Biochemist: This face of urease subunit beta from Prochlorococcus marinus mixes lysines and carboxylates with exposed hydrophobic side chains. How does an antibody Fv cover the greasy parts without burying a charge unpaired?

The target sequence is: MSYLIPGELIPEDGFIELNKGRETTTLKVANTSDRPIQIGSHYHFFESNKGLEFDRKKSLGKRLDIPAGTAIRFEPGDQREVNLVPYAGDRKIFGFNGLINNSLQQ

The starting Fv is: VH: EVQLVESGGGLVQPGGSLRLSCAASGFTFSKYFMNWVRQAPGKGLEWVSWIDNGEGITYYADSVKGRFTISRDNAKNSLSLQMNSLRDEDTAVYYCARDSDLSQKSVIDVWGQGTTVTVSS VL: DIQMTQSPSSVSASVGDRVTITCRASQGISKNLAWYQQKPGKAPKFLIYAASKLHSGVPSRFSGSGSGTDFTLTISSLQPEDFATYYCLQYYMLPETFGGGTKVEIK

Predicted complex (target, then binder):
Amino acid sequence: MSYLIPGELIPEDGFIELNKGRETTTLKVANTSDRPIQIGSHYHFFESNKGLEFDRKKSLGKRLDIPAGTAIRFEPGDQREVNLVPYAGDRKIFGFNGLINNSLQQ
Amino acid sequence: EVQLVESGGGLVQPGGSLRLSCAASGFTFSKYFMNWVRQAPGKGLEWVSWIDNGEGITYYADSVKGRFTISRDNAKNSLSLQMNSLRDEDTAVYYCARDSDLSQKSVIDVWGQGTTVTVSS
Amino acid sequence: DIQMTQSPSSVSASVGDRVTITCRASQGISKNLAWYQQKPGKAPKFLIYAASKLHSGVPSRFSGSGSGTDFTLTISSLQPEDFATYYCLQYYMLPETFGGGTKVEIK
């Protein structure tokens, strides 16, 4: 099971109904490791476990487009499509997530 | 034909500023991620910065973070690099480079001819 | 950051020789490796992506292989126009990083 890092400032519900109007990014994701990997709904997908193979550049500043509090589990050898959405349209998430703050500020 | 043409290079003193531009043609600019890559005299290639196709998400090499700002104007098919607080080590040829989606991965496929920045007292 | 170590730094070879250049990543990058050719005073030219797939118009004497951490570019029969410096690039994640380059000199 993938664990959300304590202190990482990913909003638990930063996706209210406003996410319905946001563009989605579709990625093919493969678990190339020998262990299960789980990614929670609010986790910054760009930072996901390196055992997941996908075009990471397309995931910068984005999270899984799934219900809050849920997760996708990737079994070893799984390959599936996921949909990503940008974090809230406010680029001022600065101060809440280290990597996102650096990328989105610039 | 796909083309990238850089401009705005020149001689500048340490601590100065310079803005590079890259004119894109022959493709739908707004659908592609873009990069700046540089090459110091007699040295190898160094990736500098990246911007998504939506003008909102950027990433920088540590060596330029806080000093350089990548931006794009999709209506004008142009990419820019604002360079502030320039240092001697920023002396290089600067290339504009396009990402393309090949085998479901974004990779640099097209390069401009470069513009030269010289930072010297 | 992922370090890319390229070797040798230079090689001298004759027309017709097989030339092999290696690139090693400091961590696994799967097949997210590209190769570029650069001639003096010119922009880099895209050769290979996904470790082994030739870009359109690249002569078949060029080939690439590898996955994970160890990658190879091979020129099966060196031609006079192949005098250049060759760079690998990992594009597995940001920041992207180039190898240090390999200069191929024709004797």
């Amino acid at each position: 099971m993938s664990y959300l890092i304590p202190g990482e400032l990913i909003p638990e519900d930063g996706f209210i109904e406003l996410n319905k109007g946001r563009e989605t990014t579709t990625l093919k994701v493969a678990n190339t490791s020998d262990r299960p990997i789980q990614i929670g709904s609010h986790y910054h997908f760009f930072e996901s476990n390196k055992g997941l193979e996908f075009d990471r550049k397309k995931s910068l500043g984005k999270r899984l487009d799934i219900p809050a509090g849920t997760a996708i589990r990737f079994e070893p050898g799984d390959q599936r499509e996921v949909n990503l959405v940008p974090y809230a349209g406010d680029r001022k998430i600065f101060g809440f997530n280290g990597l996102i703050n650096n990328s989105l500020q610039q | 034909e796909v083309q990238l043409v850089e401009s705005g290079g020149g001689l500048v003193q340490p601590g100065g500023s310079l803005r590079l531009s890259c004119a894109a043609s022959g493709f739908t600019f707004s659908k592609y991620f873009m990069n700046w890559v540089r090459q110091a005299p007699g040295k190898g290639l160094e990736w500098v910065s990246w911007i998504d196709n939506g003008e909102g998400i950027t990433y920088y090499a540590d060596s330029v973070k806080g000093r350089f700002t990548i931006s794009r104007d999709n209506a004008k098919n142009s990419l820019s690099l604002q360079m502030n607080s320039l240092r001697d080590e920023d002396t290089a040829v600067y290339y504009c480079a396009r990402d393309s989606d090949l085998s479901q991965k974004s990779v640099i496929d097209v390069w401009g001819q470069g513009t030269t920045v010289t930072v010297s007292s | 950051d992922i370090q890319m170590t390229q070797s040798p730094s230079s090689v001298s070879a004759s027309v017709g020789d097989r030339v092999t250049i290696t690139c090693r990543a400091s961590q696994g990058i799967s097949k997210n490796l590209a190769w570029y050719q650069q001639k003096p005073g010119k922009a880099p030219k895209f050769l290979i992506y996904a470790a082994s797939k030739l870009h359109s118009g690249v002569p078949s004497r060029f080939s690439g292989s590898g996955s994970g951490t160890d990658f190879t570019l091979t020129i099966s029969s060196l031609q006079p126009e192949d005098f250049a410096t060759y760079y690998c690039l990992q594009y597995y994640m940001l920041p992207e990083t180039f190898g240090g380059g390999t200069k191929v000199e024709i004797k």

Structural biologist: That is the problem each mutation faces. Structures and binding effects here are all computed, with no experimental measurement behind them. Numbering runs sequentially along each chain, without an antibody scheme.

Biochemist: Does histidine in place of light-chain Ser30 make the antibody stick better?

Structural biologist: No, predicted binding stays roughly where it was. Serine only grazes target Glu53, while histidine hydrogen-bonds to it and to the target Lys50 backbone, without evident benefit. Serine stays.

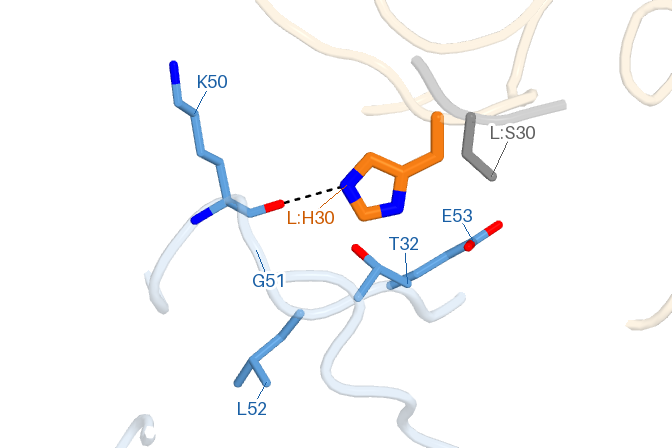
Histidine (orange) in place of light-chain Ser30 (gray), with target residues including Lys50 and Glu53 in blue. The close-ups each come from a single predicted structure, whose polar contacts are dashed; the discussion ignores those that don't recur across predictions.

Biochemist: What does aspartate in place of light-chain Glu96 do to affinity?

Structural biologist: It raises predicted affinity, and this becomes the parent sequence, on which further mutations are made and judged. Both acids form a salt bridge with target Lys57, so perhaps the shorter one does so with less crowding.

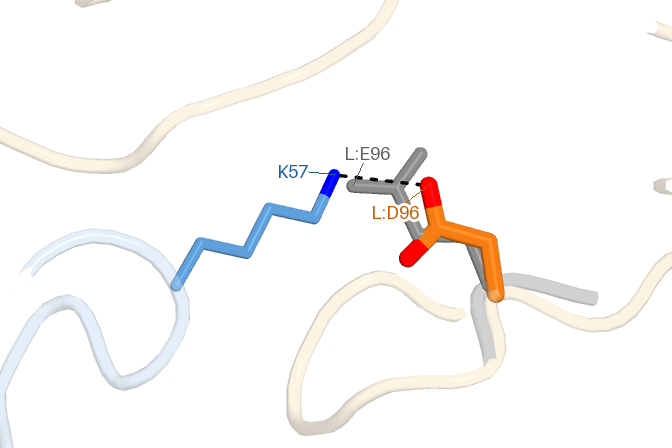
Aspartate in place of light-chain Glu96, beside target Lys57.

Biochemist: What's the verdict on aspartate in place of heavy-chain Trp50, asparagine in place of heavy-chain Lys105 and isoleucine in place of light-chain Met93?

Structural biologist: Unfavorable: weaker modelled binding. The tryptophan's cover over target Lys57 and Leu60 goes, as does the lysine's salt bridge to target Glu53. Isoleucine meets target Phe46 in a shifted pose, and the blame cannot be divided.

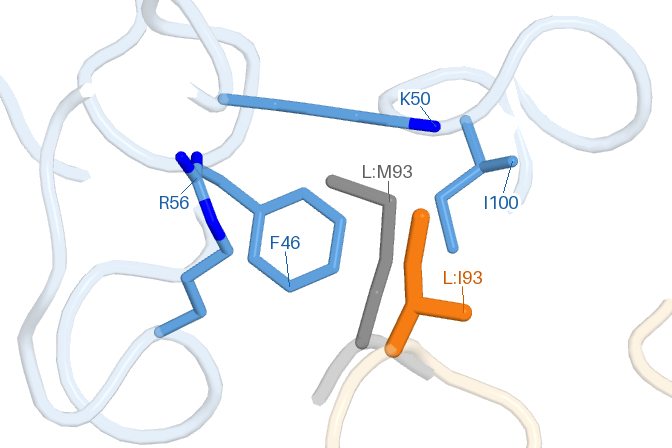
Isoleucine in place of light-chain Met93, with target Phe46, Lys50 and Arg56.

Biochemist: Does binding improve with glycine in place of heavy-chain Glu55, serine in place of light-chain Asn32 and glutamate in place of light-chain Asp96?

Structural biologist: No, it is predicted to worsen. Serine loses asparagine's hydrogen bond to target Glu53, and glutamate reverses the earlier helpful mutation. Either could contribute; the heavy-chain glutamate has no steady contact to lose here.

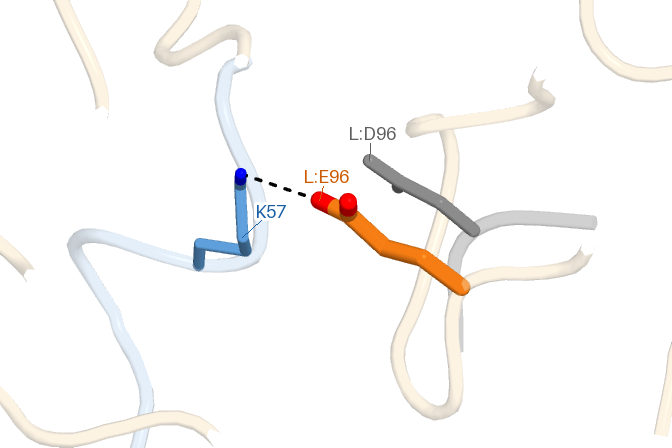
Glutamate in place of light-chain Asp96, beside target Lys57.

Biochemist: Tell me what tyrosine in place of heavy-chain Glu55 does to affinity.

Structural biologist: It leaves computed affinity about unchanged. The ring reaches target Glu23, Lys62 and Pro86, but packing elsewhere against target Phe46, Lys57 and Leu60 loosens, possibly cancelling the gain.

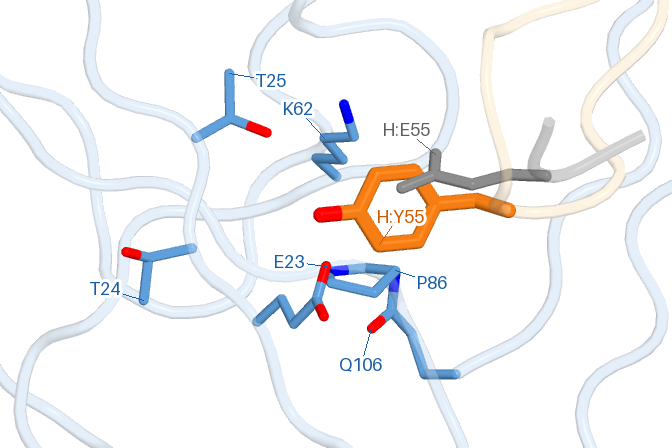
Tyrosine in place of heavy-chain Glu55, with target Glu23, Lys62 and Pro86.

Biochemist: What's the verdict on lysine in place of heavy-chain Gly54, asparagine in place of heavy-chain Ile57 and threonine in place of light-chain Met93?

Structural biologist: Favorable: stronger predicted binding, and all three enter the parent sequence. Lysine makes a new salt bridge to target Glu23. Asparagine keeps isoleucine's contact with target Leu60 and adds hydrogen bonds to its backbone and to target Arg91. Threonine gives up methionine's packing against target Lys50 and Arg56. The polar additions may explain the gain, but none is isolated.

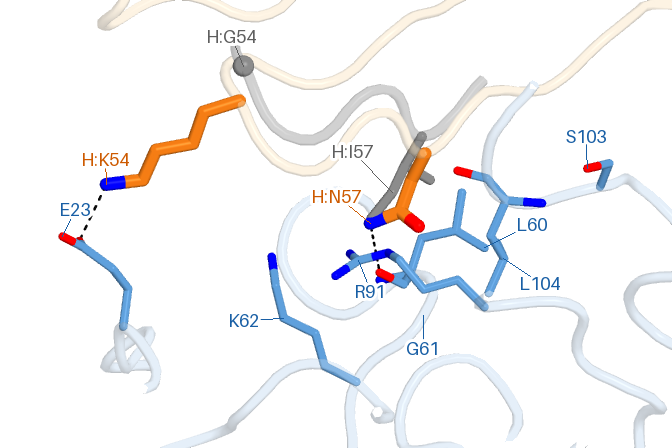
Asparagine and lysine in place of heavy-chain Ile57 and Gly54, with target Glu23, Leu60 and Arg91.

Biochemist: Does aspartate in place of heavy-chain Asn53 tighten binding?

Structural biologist: No, modelled binding hardly moves. Neither residue touches the target steadily. Heavy-chain Lys54 loses its bridge to target Glu23, suggesting that pair is dispensable.

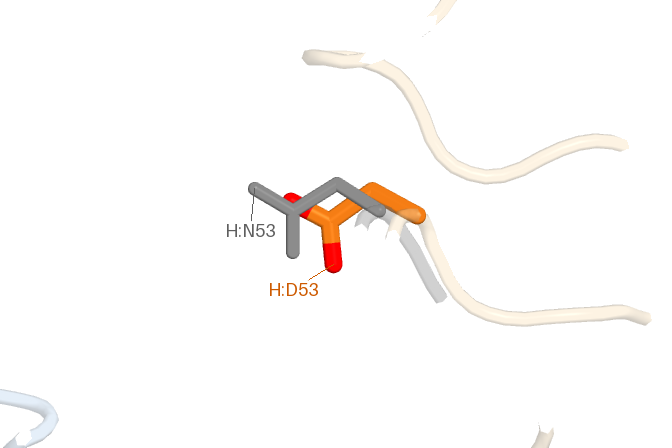
Aspartate in place of heavy-chain Asn53, with no target residue close enough to draw.

Biochemist: What does tyrosine in place of heavy-chain Trp50 do?

Structural biologist: It lowers predicted affinity. Tyrosine still lies against target Lys57 and Leu60, and even hydrogen-bonds to that lysine's backbone. The broader indole probably covers their hydrocarbon surfaces better.

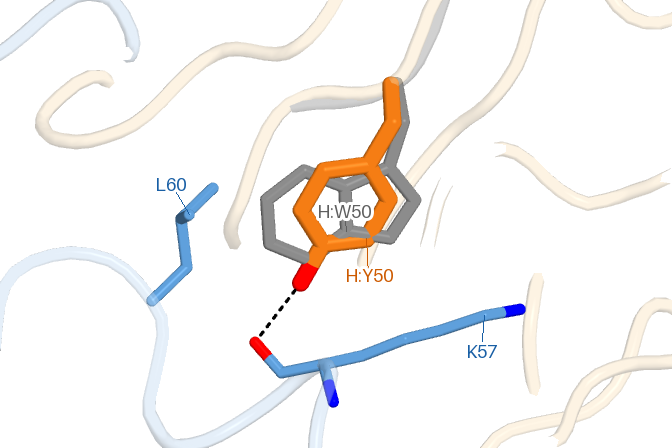
Tyrosine in place of heavy-chain Trp50, with target Lys57 and Leu60.

Biochemist: And the verdict on leucine in place of heavy-chain Gly56?

Structural biologist: Indifferent: no real change is predicted. Glycine brushes target Leu104 and Gln105, and leucine merely skims target Arg91 and Lys92, apparently finding no pocket.

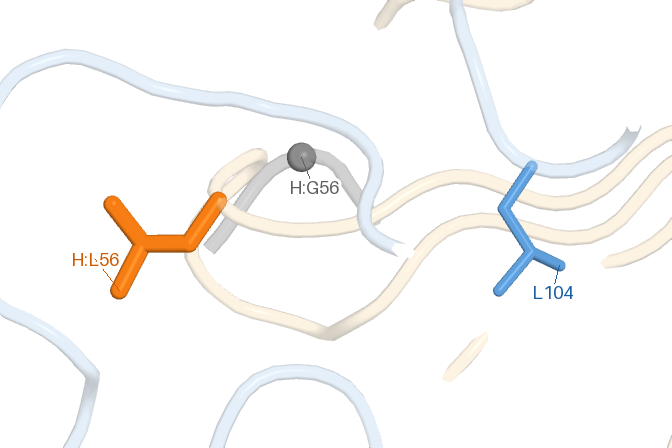
Leucine in place of heavy-chain Gly56, near target Leu104.

Biochemist: Does the antibody hold better with valine in place of heavy-chain Lys54, histidine in place of heavy-chain Ser106 and alanine in place of light-chain Leu94?

Structural biologist: No, predicted binding is far worse. Valine cannot pair with the charge of target Glu23, and alanine loses leucine's contact with target Lys57. Histidine keeps serine's hydrogen bonds to target Asp55 but leaves Lys57 for neighboring Lys58, which loses its bridge to heavy-chain Asp101.

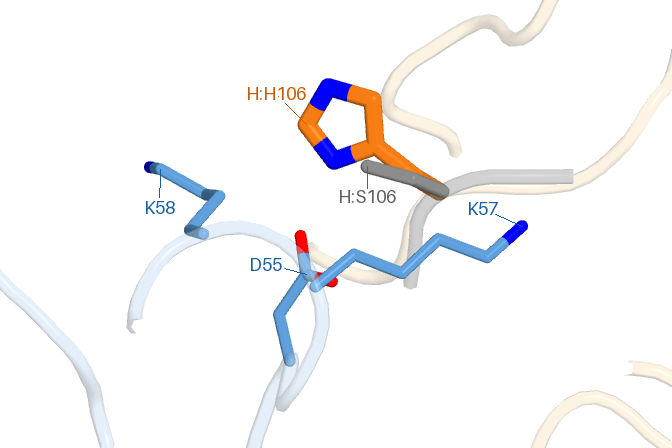
Histidine in place of heavy-chain Ser106, with target Asp55, Lys57 and Lys58.

Biochemist: How does affinity respond to leucine in place of heavy-chain Thr58, alanine in place of heavy-chain Tyr59 and serine in place of light-chain Tyr92?

Structural biologist: It is expected to fall. The heavy-chain ring no longer covers target Phe46 and Leu60, hydrogen bonds to the target backbone at Ser103 and Lys50 disappear, and the antibody shifts. New contacts around target Phe94 apparently fail to compensate.

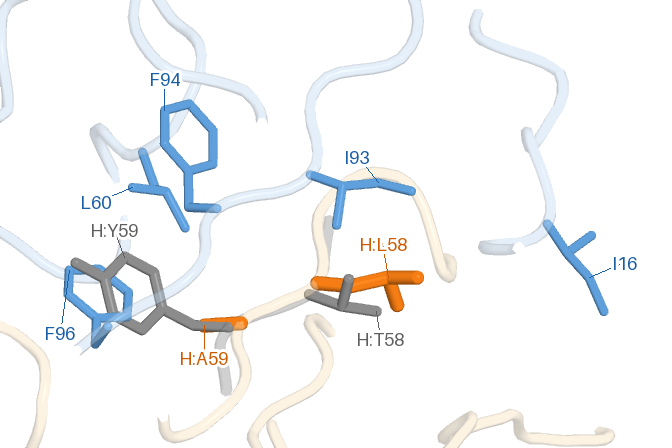
Leucine and alanine in place of heavy-chain Thr58 and Tyr59, with the old binder laid onto the new pose near target Leu60, Phe94 and Phe96.

Biochemist: What's the verdict on tyrosine in place of heavy-chain Ser106?

Structural biologist: Unfavorable: much weaker computed binding. The backbone hydrogen bonds survive, but serine's side-chain bond to target Asp55 goes. The ring leans on target Lys58, which again loses heavy-chain Asp101. As with histidine, bulk here seems to disrupt the adjacent charge pair.

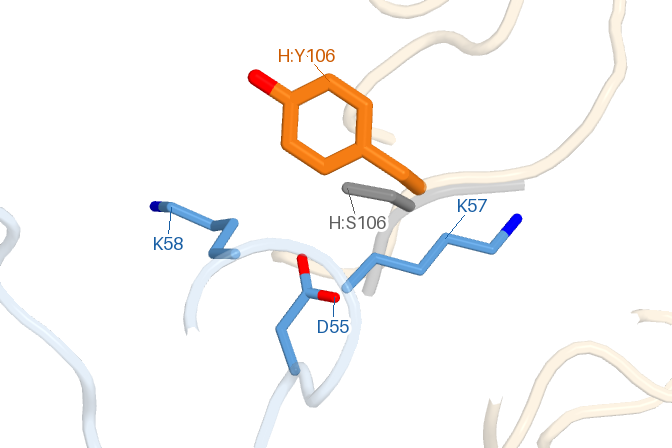
Tyrosine in place of heavy-chain Ser106, with target Asp55, Lys57 and Lys58.

Biochemist: Within the heavy chain, do isoleucine in place of Asn57, glutamate in place of Asp101 and asparagine in place of Gln104 improve binding?

Structural biologist: No, it stays about level in the prediction. Isoleucine trades hydrogen bonds for nonpolar contact around target Leu60, and glutamate preserves the bridge to target Lys58, though close to the target's acidic Asp55. Asparagine largely withdraws from target Lys28.

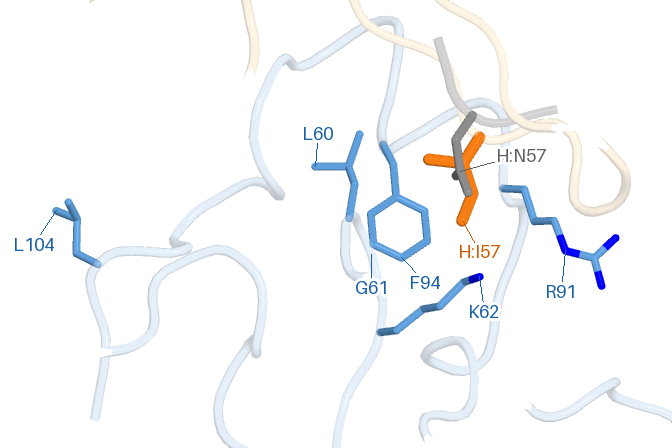
Isoleucine in place of heavy-chain Asn57, with target Leu60, Arg91 and Phe94.

Biochemist: What happens to affinity with tyrosine in place of both heavy-chain Lys105 and light-chain Gln27, plus valine in place of light-chain Tyr91?

Structural biologist: Modelled affinity drops. The lysine's bridge to target Glu53 vanishes and the pose moves, loosening the hold on target Asp55, Lys57 and Lys58. Light-chain Tyr27 gains hydrogen bonds to the target backbone, seemingly too little, while valine, like its predecessor, scarcely reaches target Lys57.

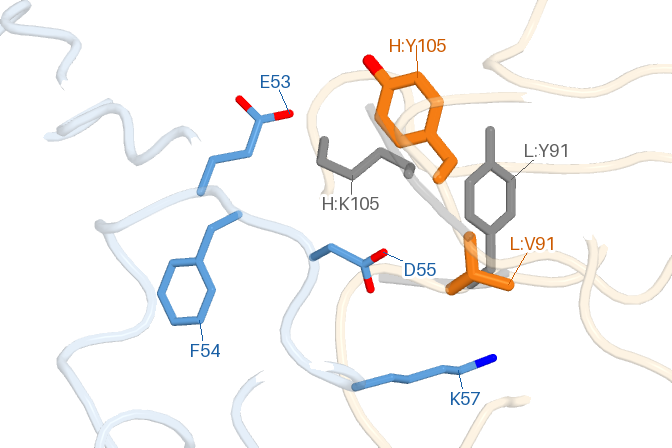
Tyrosine in place of heavy-chain Lys105 and valine in place of light-chain Tyr91, with target Glu53, Asp55 and Lys57.

Biochemist: How do you judge tryptophan in place of heavy-chain Asn57?

Structural biologist: Unfavorable: weaker predicted binding. The indole spreads over more surface but forfeits the hydrogen bonds to target Leu60 and Arg91. The isoleucine design lacks those too and holds level, so size is the likelier problem, especially as heavy-chain Tyr59 loses contact with target Leu60.

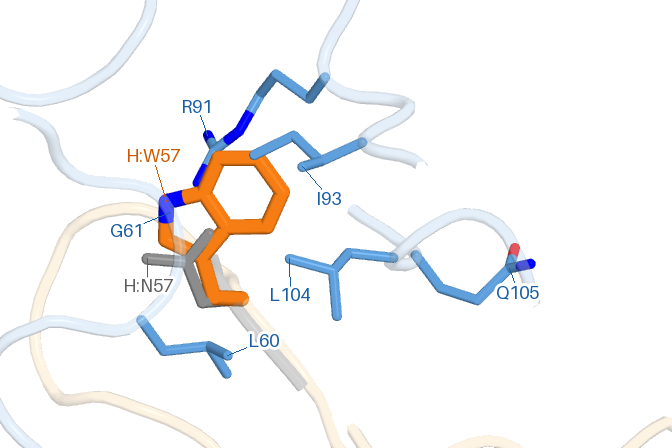
Tryptophan in place of heavy-chain Asn57, with target Leu60, Arg91 and Ile93.

Biochemist: Does phenylalanine in place of light-chain Tyr92 make it stick better?

Structural biologist: Yes, predicted binding improves, and this becomes the parent sequence. Tyrosine hydrogen-bonds to the backbone of target Lys50, whereas phenylalanine rests against that residue. The hydroxyl's bond may not repay the cost of shedding its water.

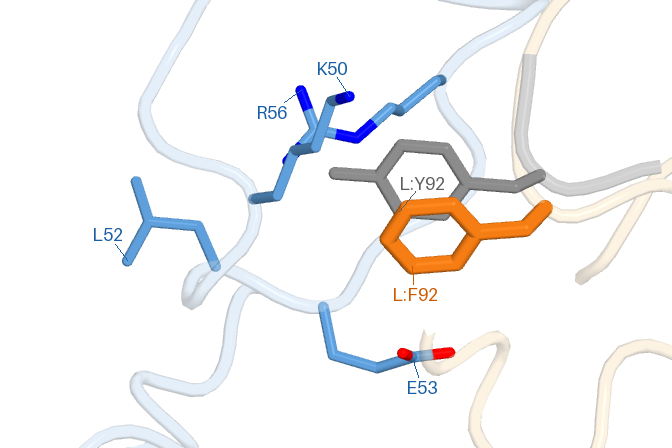
Phenylalanine in place of light-chain Tyr92, with target Lys50, Glu53 and Arg56.

Biochemist: Tell me the effect of aspartate in place of heavy-chain Ser103, leucine in place of light-chain Thr93 and glutamate in place of light-chain Asp96.

Structural biologist: They lower computed affinity. Heavy-chain position 103 has no steady contact either way, and leucine gains packing against target Lys50 and Arg56. Glutamate still pairs with target Lys57, but is a plausible culprit given the earlier direct comparison with aspartate.

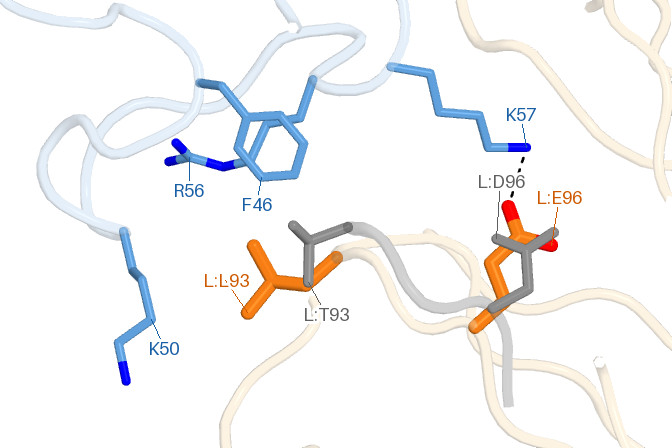
Leucine and glutamate in place of light-chain Thr93 and Asp96, with target Lys50, Arg56 and Lys57.

Biochemist: What's the verdict on aspartate in place of Glu55, isoleucine in place of Lys105 and histidine in place of Val107, all heavy-chain?

Structural biologist: Unfavorable: weaker binding is expected. Aspartate keeps a bridge to target Lys62 and adds one to target Arg91, while histidine finds no steady partner. Isoleucine retains lysine's contact with target Phe54 and Asp55 but cannot pair with Glu53. The bridge to target Lys58 also breaks, and these losses may outweigh the gain.

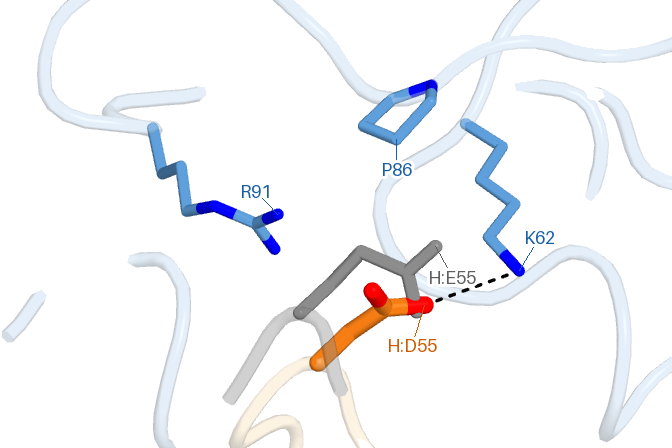
Aspartate in place of heavy-chain Glu55, with target Lys62, Pro86 and Arg91.

Biochemist: Does serine in place of heavy-chain Gln104 help binding?

Structural biologist: No, predicted binding stays roughly the same. Glutamine only brushes target Lys28 and Asp55 in this parent sequence, so there seems little to lose by shortening it.

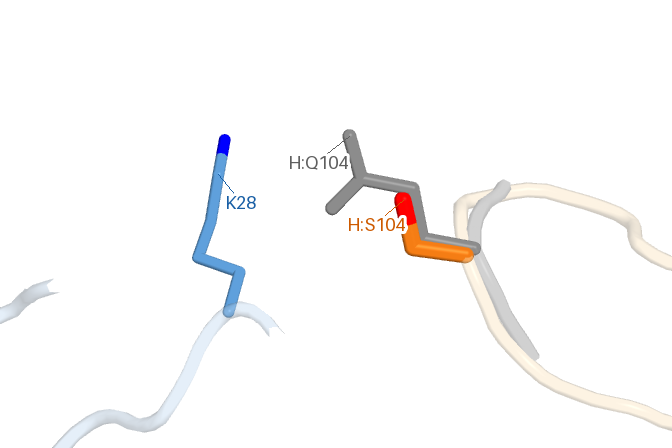
Serine in place of heavy-chain Gln104, near target Lys28.

Biochemist: Which design comes out best overall?

Structural biologist: The one carrying heavy-chain Lys54 and Asn57 with light-chain Phe92, Thr93 and Asp96. It is predicted to bind far better than the start, with a confidently modelled interface.

Its sequence is: VH: EVQLVESGGGLVQPGGSLRLSCAASGFTFSKYFMNWVRQAPGKGLEWVSWIDNKEGNTYYADSVKGRFTISRDNAKNSLSLQMNSLRDEDTAVYYCARDSDLSQKSVIDVWGQGTTVTVSS VL: DIQMTQSPSSVSASVGDRVTITCRASQGISKNLAWYQQKPGKAPKFLIYAASKLHSGVPSRFSGSGSGTDFTLTISSLQPEDFATYYCLQYFTLPDTFGGGTKVEIK

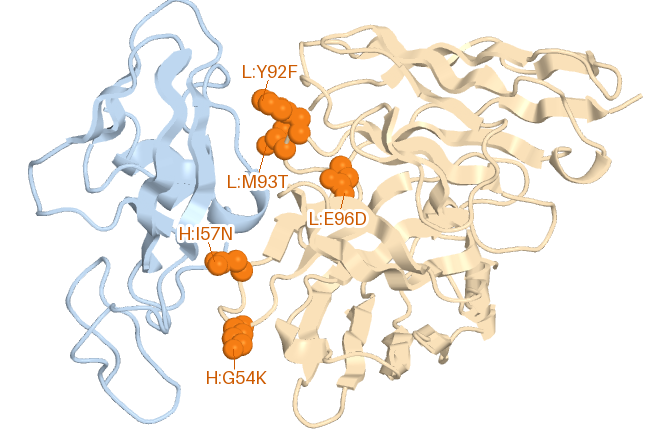
The final complex, with the target pale blue, the antibody pale orange and side chains that differ from the start as orange spheres.

Biochemist: So what does this target want from a binder?

Structural biologist: The predictions favor matched charges: heavy-chain Asp99 and a short acid at light-chain 96 for target Lys57, an acid at heavy-chain 101 for target Lys58, and heavy-chain Lys105 for target Glu53, supported by a hydrogen bond from light-chain Asn32. Heavy-chain 106 suits a small serine that bonds to target Asp55.

Around those charges, they favor hydrophobic cover. Heavy-chain Phe33, Trp50 and Tyr59 and light-chain Phe92 and Leu94 shield the target's Phe46, Leu60 and lysine stems. Extra contacts at the rim bring little by themselves. The predictions argue against bulk at heavy-chain 106, tryptophan at heavy-chain 57, shrinking heavy-chain Trp50, lengthening light-chain Asp96, and combinations that strip the central charges of their partners.